# Fitting a minibinder to the helices of a DUF357 protein

How do you cover a surface that is both greasy and charged? The site on our target, a DUF357 domain-containing protein, mixes aromatic rings and aliphatic side chains with acidic and basic groups. A binder has to bury the former while leaving the latter a partner or access to water.

Here is the target: MDEKTRIEKDIIMFEENIKHINKKMLTNRQKKIVELASQYYEDTKYYTKKKDYFTAFGCVNYAHGLLDVILQTTTQRDEPYES

And here is our starting minibinder, 94 residues long: SIEDKIKELAKDLVELLGDEDEAEAIAEMAQVIIKAAQKNPALAELVEVVAEKRKKAKSSENSELEQAALFGILYHFAKNPDEVEELLEFFKSQ

Backbone model:
């Protein structure tokens, strides 16, 4: 799987993960983190179009990291973190 | 140590962004990266490469974006360790 394909997969996964975020359940601080993650997600699309796959790949995965933390604190109850 | 280097990268990013809640998220990501790098020599090598690239990113007009992107690359490979060898050449070549 090449770099562009991996980035596109991560974009789709981010869009799916954001759907699981219940904005009503978020604190203002958590809303700010989701907004930041969404900004990096938009940057990912911008840099993908410019064929800067290095930057795009980093951006989308940082956005995923921000969302992972939010998802762990708002939806993760009985699902262990896989190591 | 590789742990110290990953913590330094995380600390630099936290200082750059200045938000306590984002700092907690970065710290959580750093722990994932540390655990993976301790088990995966190729990822440990990637941490060294990222540390070197960070020096250039600190003087960039888009320093926040570039440093976050470098950290995101490490996070990806920590979550997907089987991909490290496959994509390491791309990362090194830029």
């Amino acid at each position: 799987m090449d770099e562009k394909t991996r980035i596109e997969k991560d974009i789709i996964m981010f869009e799916e993960n954001i759907k699981h975020i219940n904005k009503k359940m978020l604190t203002n601080r958590q809303k700010k983190i989701v907004e930041l993650a969404s900004q990096y997600y938009e940057d990912t699309k911008y840099y993908t179009k410019k064929k800067d796959y290095f930057t795009a790949f980093g951006c989308v995965n940082y956005a995923h990291g921000l969302l992972d933390v939010i998802l762990q604190t708002t939806t993760q109850r009985d699902e262990p973190y896989e190591s | 140590s590789i742990e110290d280097k990953i913590k330094e990268l995380a600390k630099d990013l936290v200082e750059l962004l200045g938000d306590e809640d984002e700092a907690e998220a970065i710290a959580e990501m750093a722990q994932v990266i540390i655990k993976a790098a301790q088990k995966n020599p190729a990822l440990a090598e990637l941490v060294e490469v990222v540390a070197e690239k960070r020096k250039k990113a600190k003087s960039s007009e888009n320093s926040e974006l570039e440093q976050a992107a470098l950290f995101g690359i490490l996070y990806h490979f920590a979550k997907n360790p089987d991909e490290v060898e496959e994509l390491l050449e791309f990362f090194k070549s830029q």

All structures and outcomes here are computed, and experiments might tell a different story. Substitutions are always in the binder, and each mutant is built on, and compared with, the running best.

## The middle of the interface

We begin on binder helix 4 with L65I/A68V, which is predicted to strengthen binding. The isoleucine keeps leucine's contacts with target Y40, D43, Y47 and C59 and adds T55. Valine sits where alanine did, against target Y40 and Y62, and binder E22 gains a hydrogen bond to that Y40. The branched side chains probably fill this patch more snugly, though we cannot divide the credit. This becomes the running best.

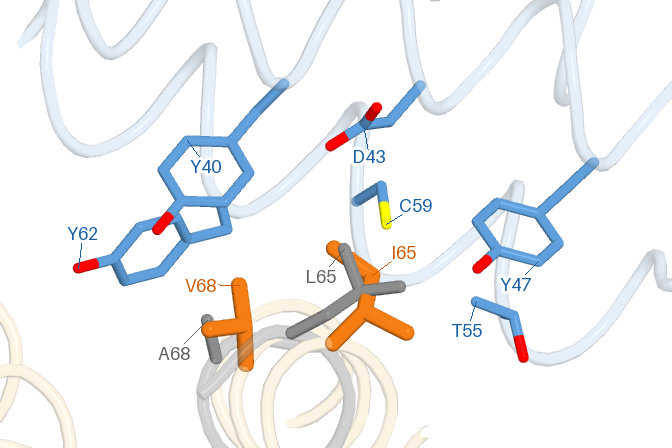
L65I/A68V beside target Y40, Y47, T55 and Y62, with old side chains gray, new ones orange and target residues blue. Throughout, dashed lines are the polar contacts of just the one model drawn; the description keeps to bonds found in a majority of the models.

Next comes Y75R/N80G, and predicted binding weakens. Tyrosine lies against target G65 and D68, hydrogen-bonding to the aspartate. Arginine makes a salt bridge there and reaches target N61 and H64, while loop position 80 has no lasting contact either way. The new contacts don't explain the loss; a more flexible side chain or loop might. We keep neither.

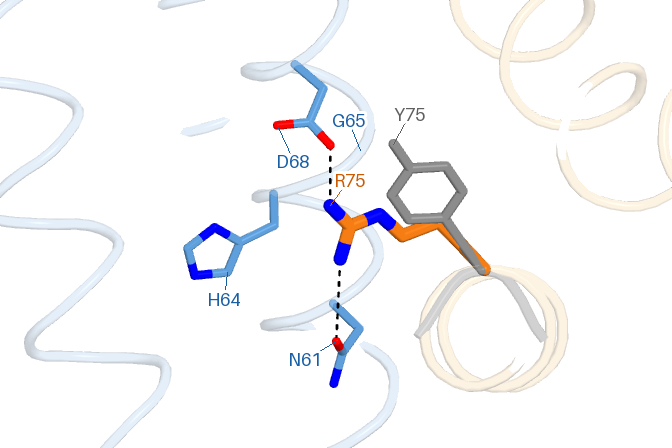
Y75R with target N61, H64, G65 and D68.

G72N is predicted to destabilize the complex severely, and no reliable bound arrangement emerges. The binder's glycine only grazes target G58, N61 and Y62. Presumably the helices approach too closely here to admit an asparagine, so glycine stays.

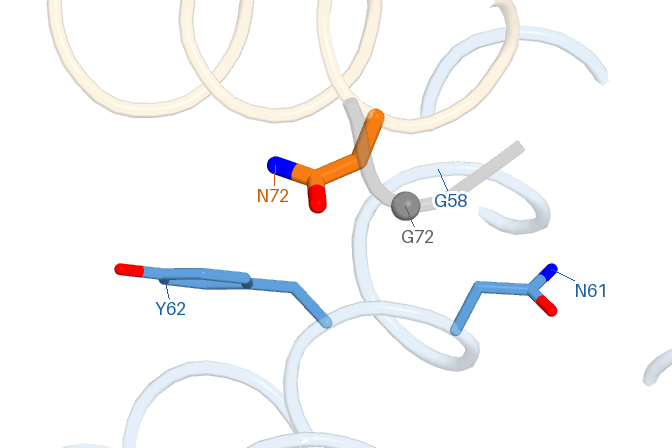
G72N with target G58, N61 and Y62.

On helix 2, M29L is predicted to stabilize the complex. Methionine touches target Y62 and G65; leucine holds both and adds V69. Binder V32 also meets target T74, and binder K79 hydrogen-bonds to the backbone of target T73. A compact, branched side chain seems to suit this hydrophobic spot, and we carry it forward.

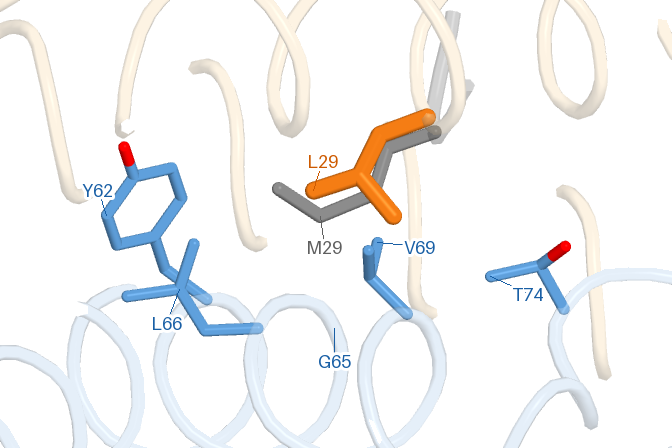
M29L among target Y62, G65, L66 and V69.

With L29F/Y75F, the model predicts weaker binding. The ring at 29 additionally reaches target L66, but binder A25 and E28 lose target V69, as though the bulk pushes helix 2 away. At 75, removing the hydroxyl removes the hydrogen bond to target D68. Either could be responsible, and we drop both.

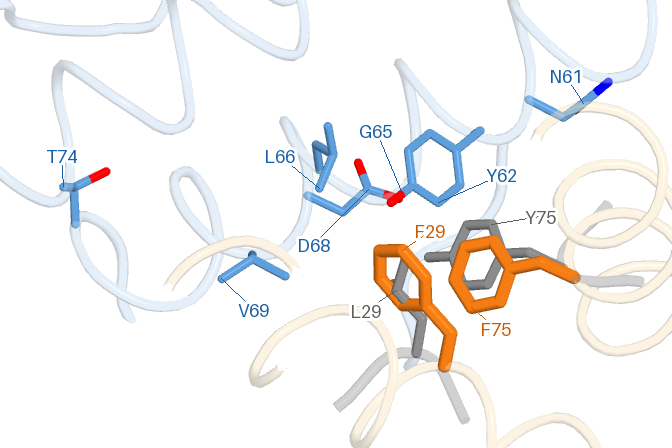
L29F/Y75F near target Y62, G65, L66, D68 and V69.

## The outer surface and the rim

A27E/N40S leaves predicted stability essentially unchanged. Neither binder position, one on helix 2 and one in a loop, holds on to the target before or after, which probably explains the indifference. The running best stands.

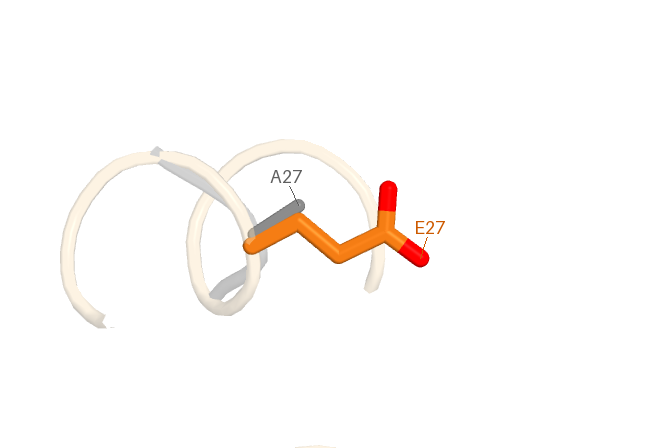
A27E, with no target residue close enough to draw.

For K39R, predicted binding is about the same. One positive side chain on helix 2 replaces another, and neither finds a steady partner. A hydrogen bond appears elsewhere, between binder H76 and target R6, without evident benefit. We retain lysine.

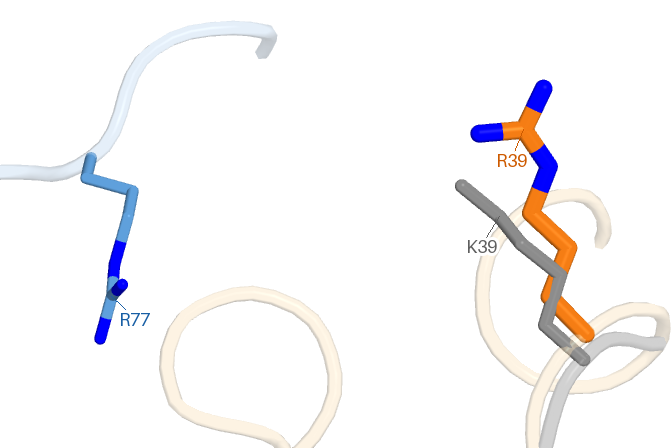
K39R with target R77.

F71L/F90L neither stabilizes nor destabilizes the predicted complex appreciably. Leucine at 71 still rests on target Y62, and leucine at 90, on helix 5, settles against target E3, which phenylalanine only brushed. Aromatic rings seem dispensable at these positions, but we adopt neither substitution.

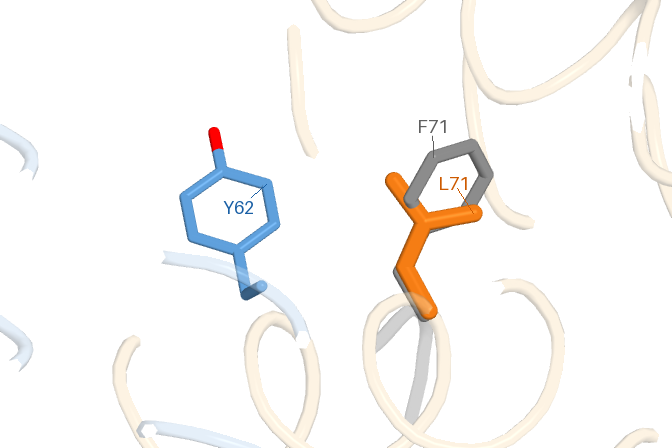
F71L beside target Y62.

F90K, in turn, makes little difference to predicted binding. You might expect lysine to pair with target E3, yet it forms no persistent contact. The phenylalanine apparently contributes little, though it stays for now.

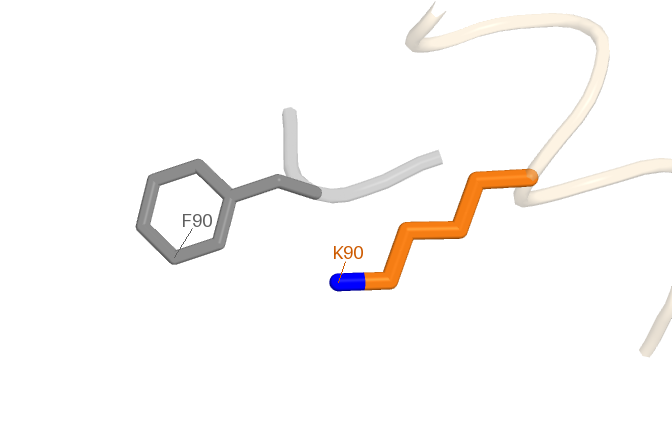
F90K, with the old binder laid onto the new pose and no target residue near enough to show.

## The near ends of helices 2 and 5

L13M/D21E/E22L is predicted to weaken binding sharply. Methionine on helix 1 makes fuller contact with target Y62, and the longer acid at 21 shifts its salt bridge from target R29 to K32. Leucine at 22 meets target I33 and L36 but cannot make glutamate's hydrogen bonds to target Y40 and Y62. Losing those is a plausible cost, although three things change at once. We discard the mutant.

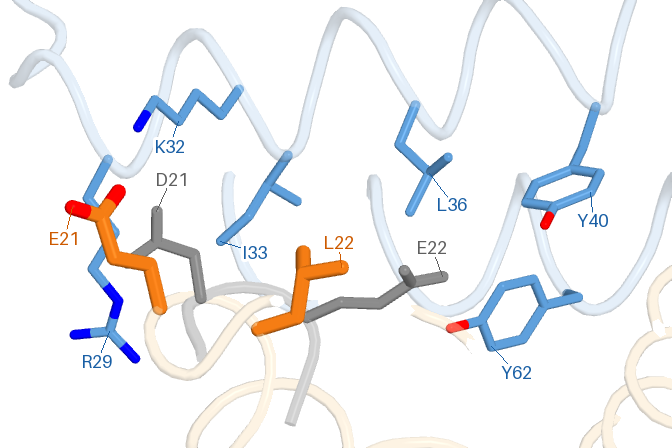
D21E/E22L facing target R29, K32, I33, L36, Y40 and Y62.

On helix 5, E89D/F90Y/F91I is predicted to stabilize the complex. Position 89 stays out of contact, and isoleucine at 91 takes over phenylalanine's place on target F54. Tyrosine at 90 now leans on target E3 and hydrogen-bonds to it, while binder K53 picks up target F54 and binder L87 picks up target M1. A hydroxyl suits a carboxylate, but no mutant tests it alone. All three join the running best.

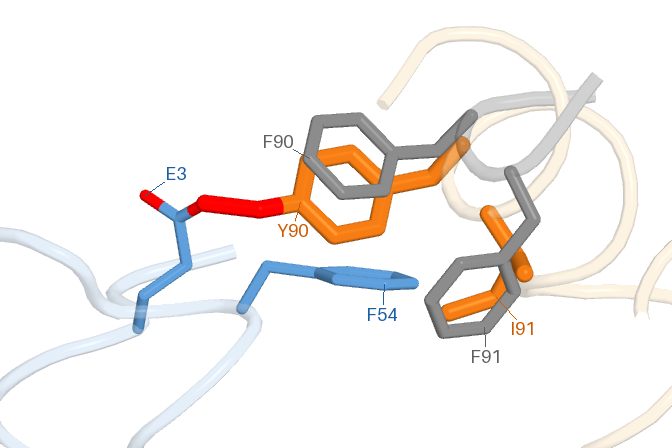
F90Y/F91I with target E3 and F54.

## Around the target's aromatic residues

For L13M/H76N/L87I, we get a large predicted loss of stability. Histidine at 76 hydrogen-bonds to target R6 and N61 and rests on target F57; the shorter asparagine merely touches N61. Position 87 lets go of target M1, while methionine at 13 again meets target Y62. The lost histidine interactions are a likely cause, though not an isolated one, and nothing is kept.

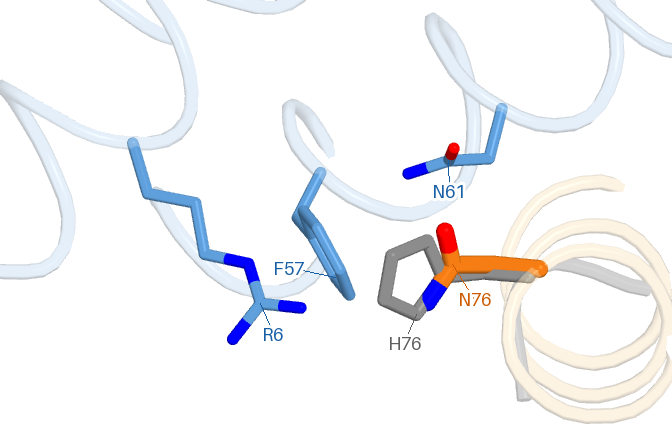
H76N with target R6, F57 and N61.

E22Y/E28S/L70G is predicted to weaken binding greatly. Tyrosine lies along target K32 and L36, giving up glutamate's hydrogen bonds to the target tyrosines. Serine hardly reaches target V69, and glycine abandons target F54 and may also loosen helix 4. Each substitution sacrifices something, so we cannot blame just one. The running best holds.

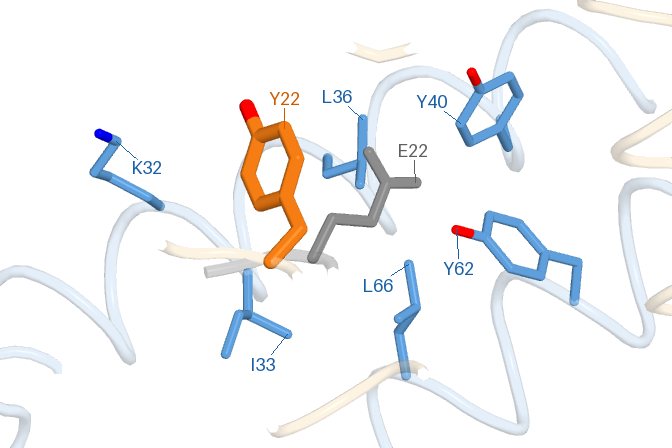
E22Y near target K32, L36, Y40 and Y62.

The model expects L29M/V68A/I73A to destabilize the complex strongly. The first two restore starting residues, with position 29 losing target V69. Alanine at 73 keeps target F57 but no longer reaches target F54 or G58. Together they probably leave the hydrophobic center underfilled, and we pass on them.

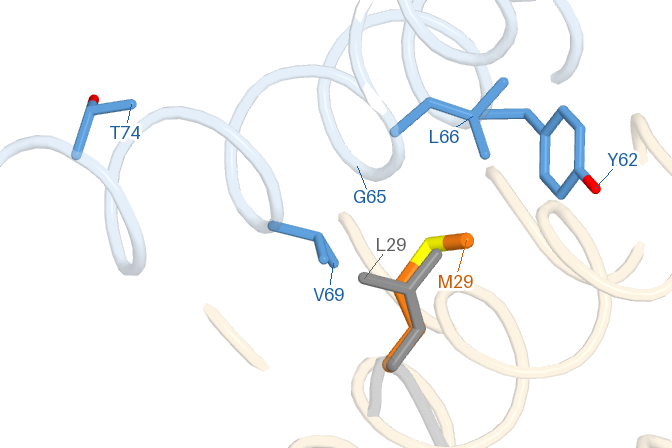
L29M with target Y62, G65, L66 and V69.

## The flanks of helices 2 and 4

E28R is predicted to weaken binding substantially, and the binder docks differently. Glutamate lies against target V69, whereas arginine has no steady partner. Reversing the charge may disfavor the original placement, but the contacts don't tell us why. Glutamate remains.

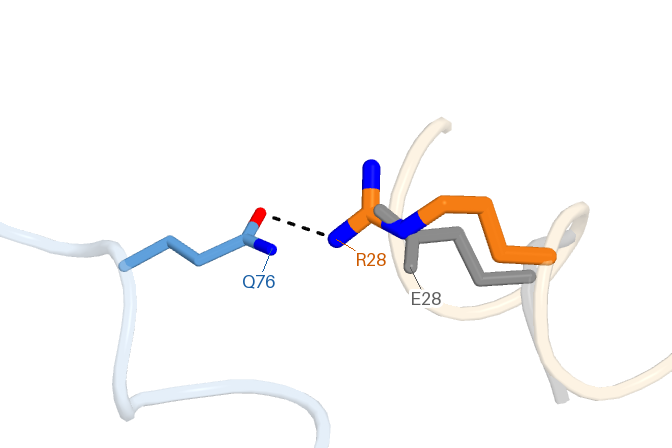
E28R near target Q76, with the old binder laid onto the new pose.

I65L/F77V is predicted to destabilize the complex. Leucine keeps target Y40, Y47 and T55 but loses D43 and C59, and valine gives up a glancing contact with target F57. This agrees with our first mutant in suggesting that isoleucine fits better at 65, although neither isolates it. We leave both out.

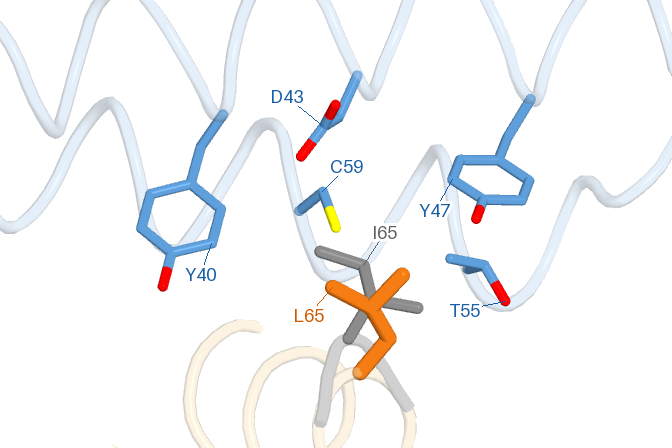
I65L among target Y40, D43, Y47, T55 and C59.

With A25F/V68R/L87M, predicted binding falls. Phenylalanine extends beyond target V69 to I33, L66 and I70. Arginine adds target L36 and hydrogen-bonds to target Y40, while methionine trades target M1 for R6. Meanwhile, binder E22 loses its hydrogen bond to that Y40, and binder I26 loses target Y62. The larger side chains may be displacing useful interactions, and the running best is unchanged.

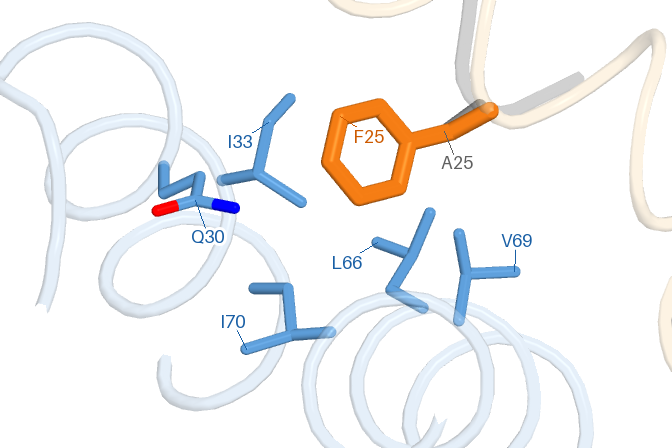
A25F facing target I33, L66, V69 and I70.

## What this surface asks for

The best design overall carries M29L/L65I/A68V/E89D/F90Y/F91I and is predicted to bind far more strongly than the start.

Here is its sequence: SIEDKIKELAKDLVELLGDEDEAEAIAELAQVIIKAAQKNPALAELVEVVAEKRKKAKSSENSEIEQVALFGILYHFAKNPDEVEELLDYIKSQ

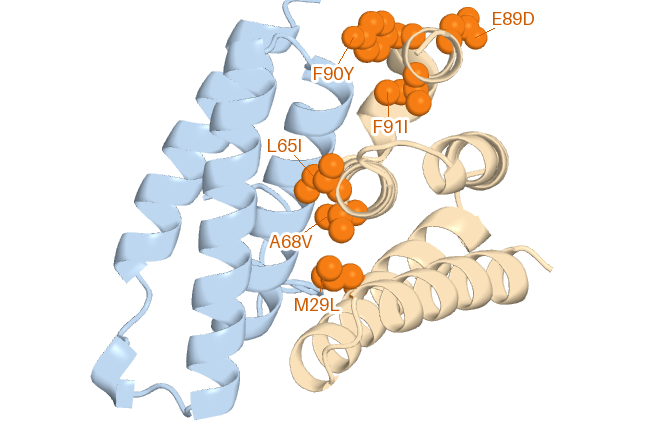
The whole final complex, target pale blue and binder pale orange, with side chains that differ from the start as orange spheres.

The predictions favor a closely fitted hydrophobic center. Binder L29 covers target Y62, G65 and V69; binder I65 and V68 sit around target Y40; and binder L70, I73 and I91 gather on target F54. Binder position 72 appears to need the smallness of glycine.

Around that center, they favor polar groups with specific partners: binder E22 with target Y40 and Y62, binder Y75 with target D68, binder H76 with target N61 and R6, and perhaps binder Y90 with target E3. Most of these assignments rest on combined substitutions, so hold them loosely.

Finally, the predictions argue against asparagine at binder position 72, arginine at 28, stripping down the central side chains, and trading hydrogen bonds for bulk. On this surface, a side chain that touches more of the target does not necessarily fit it better.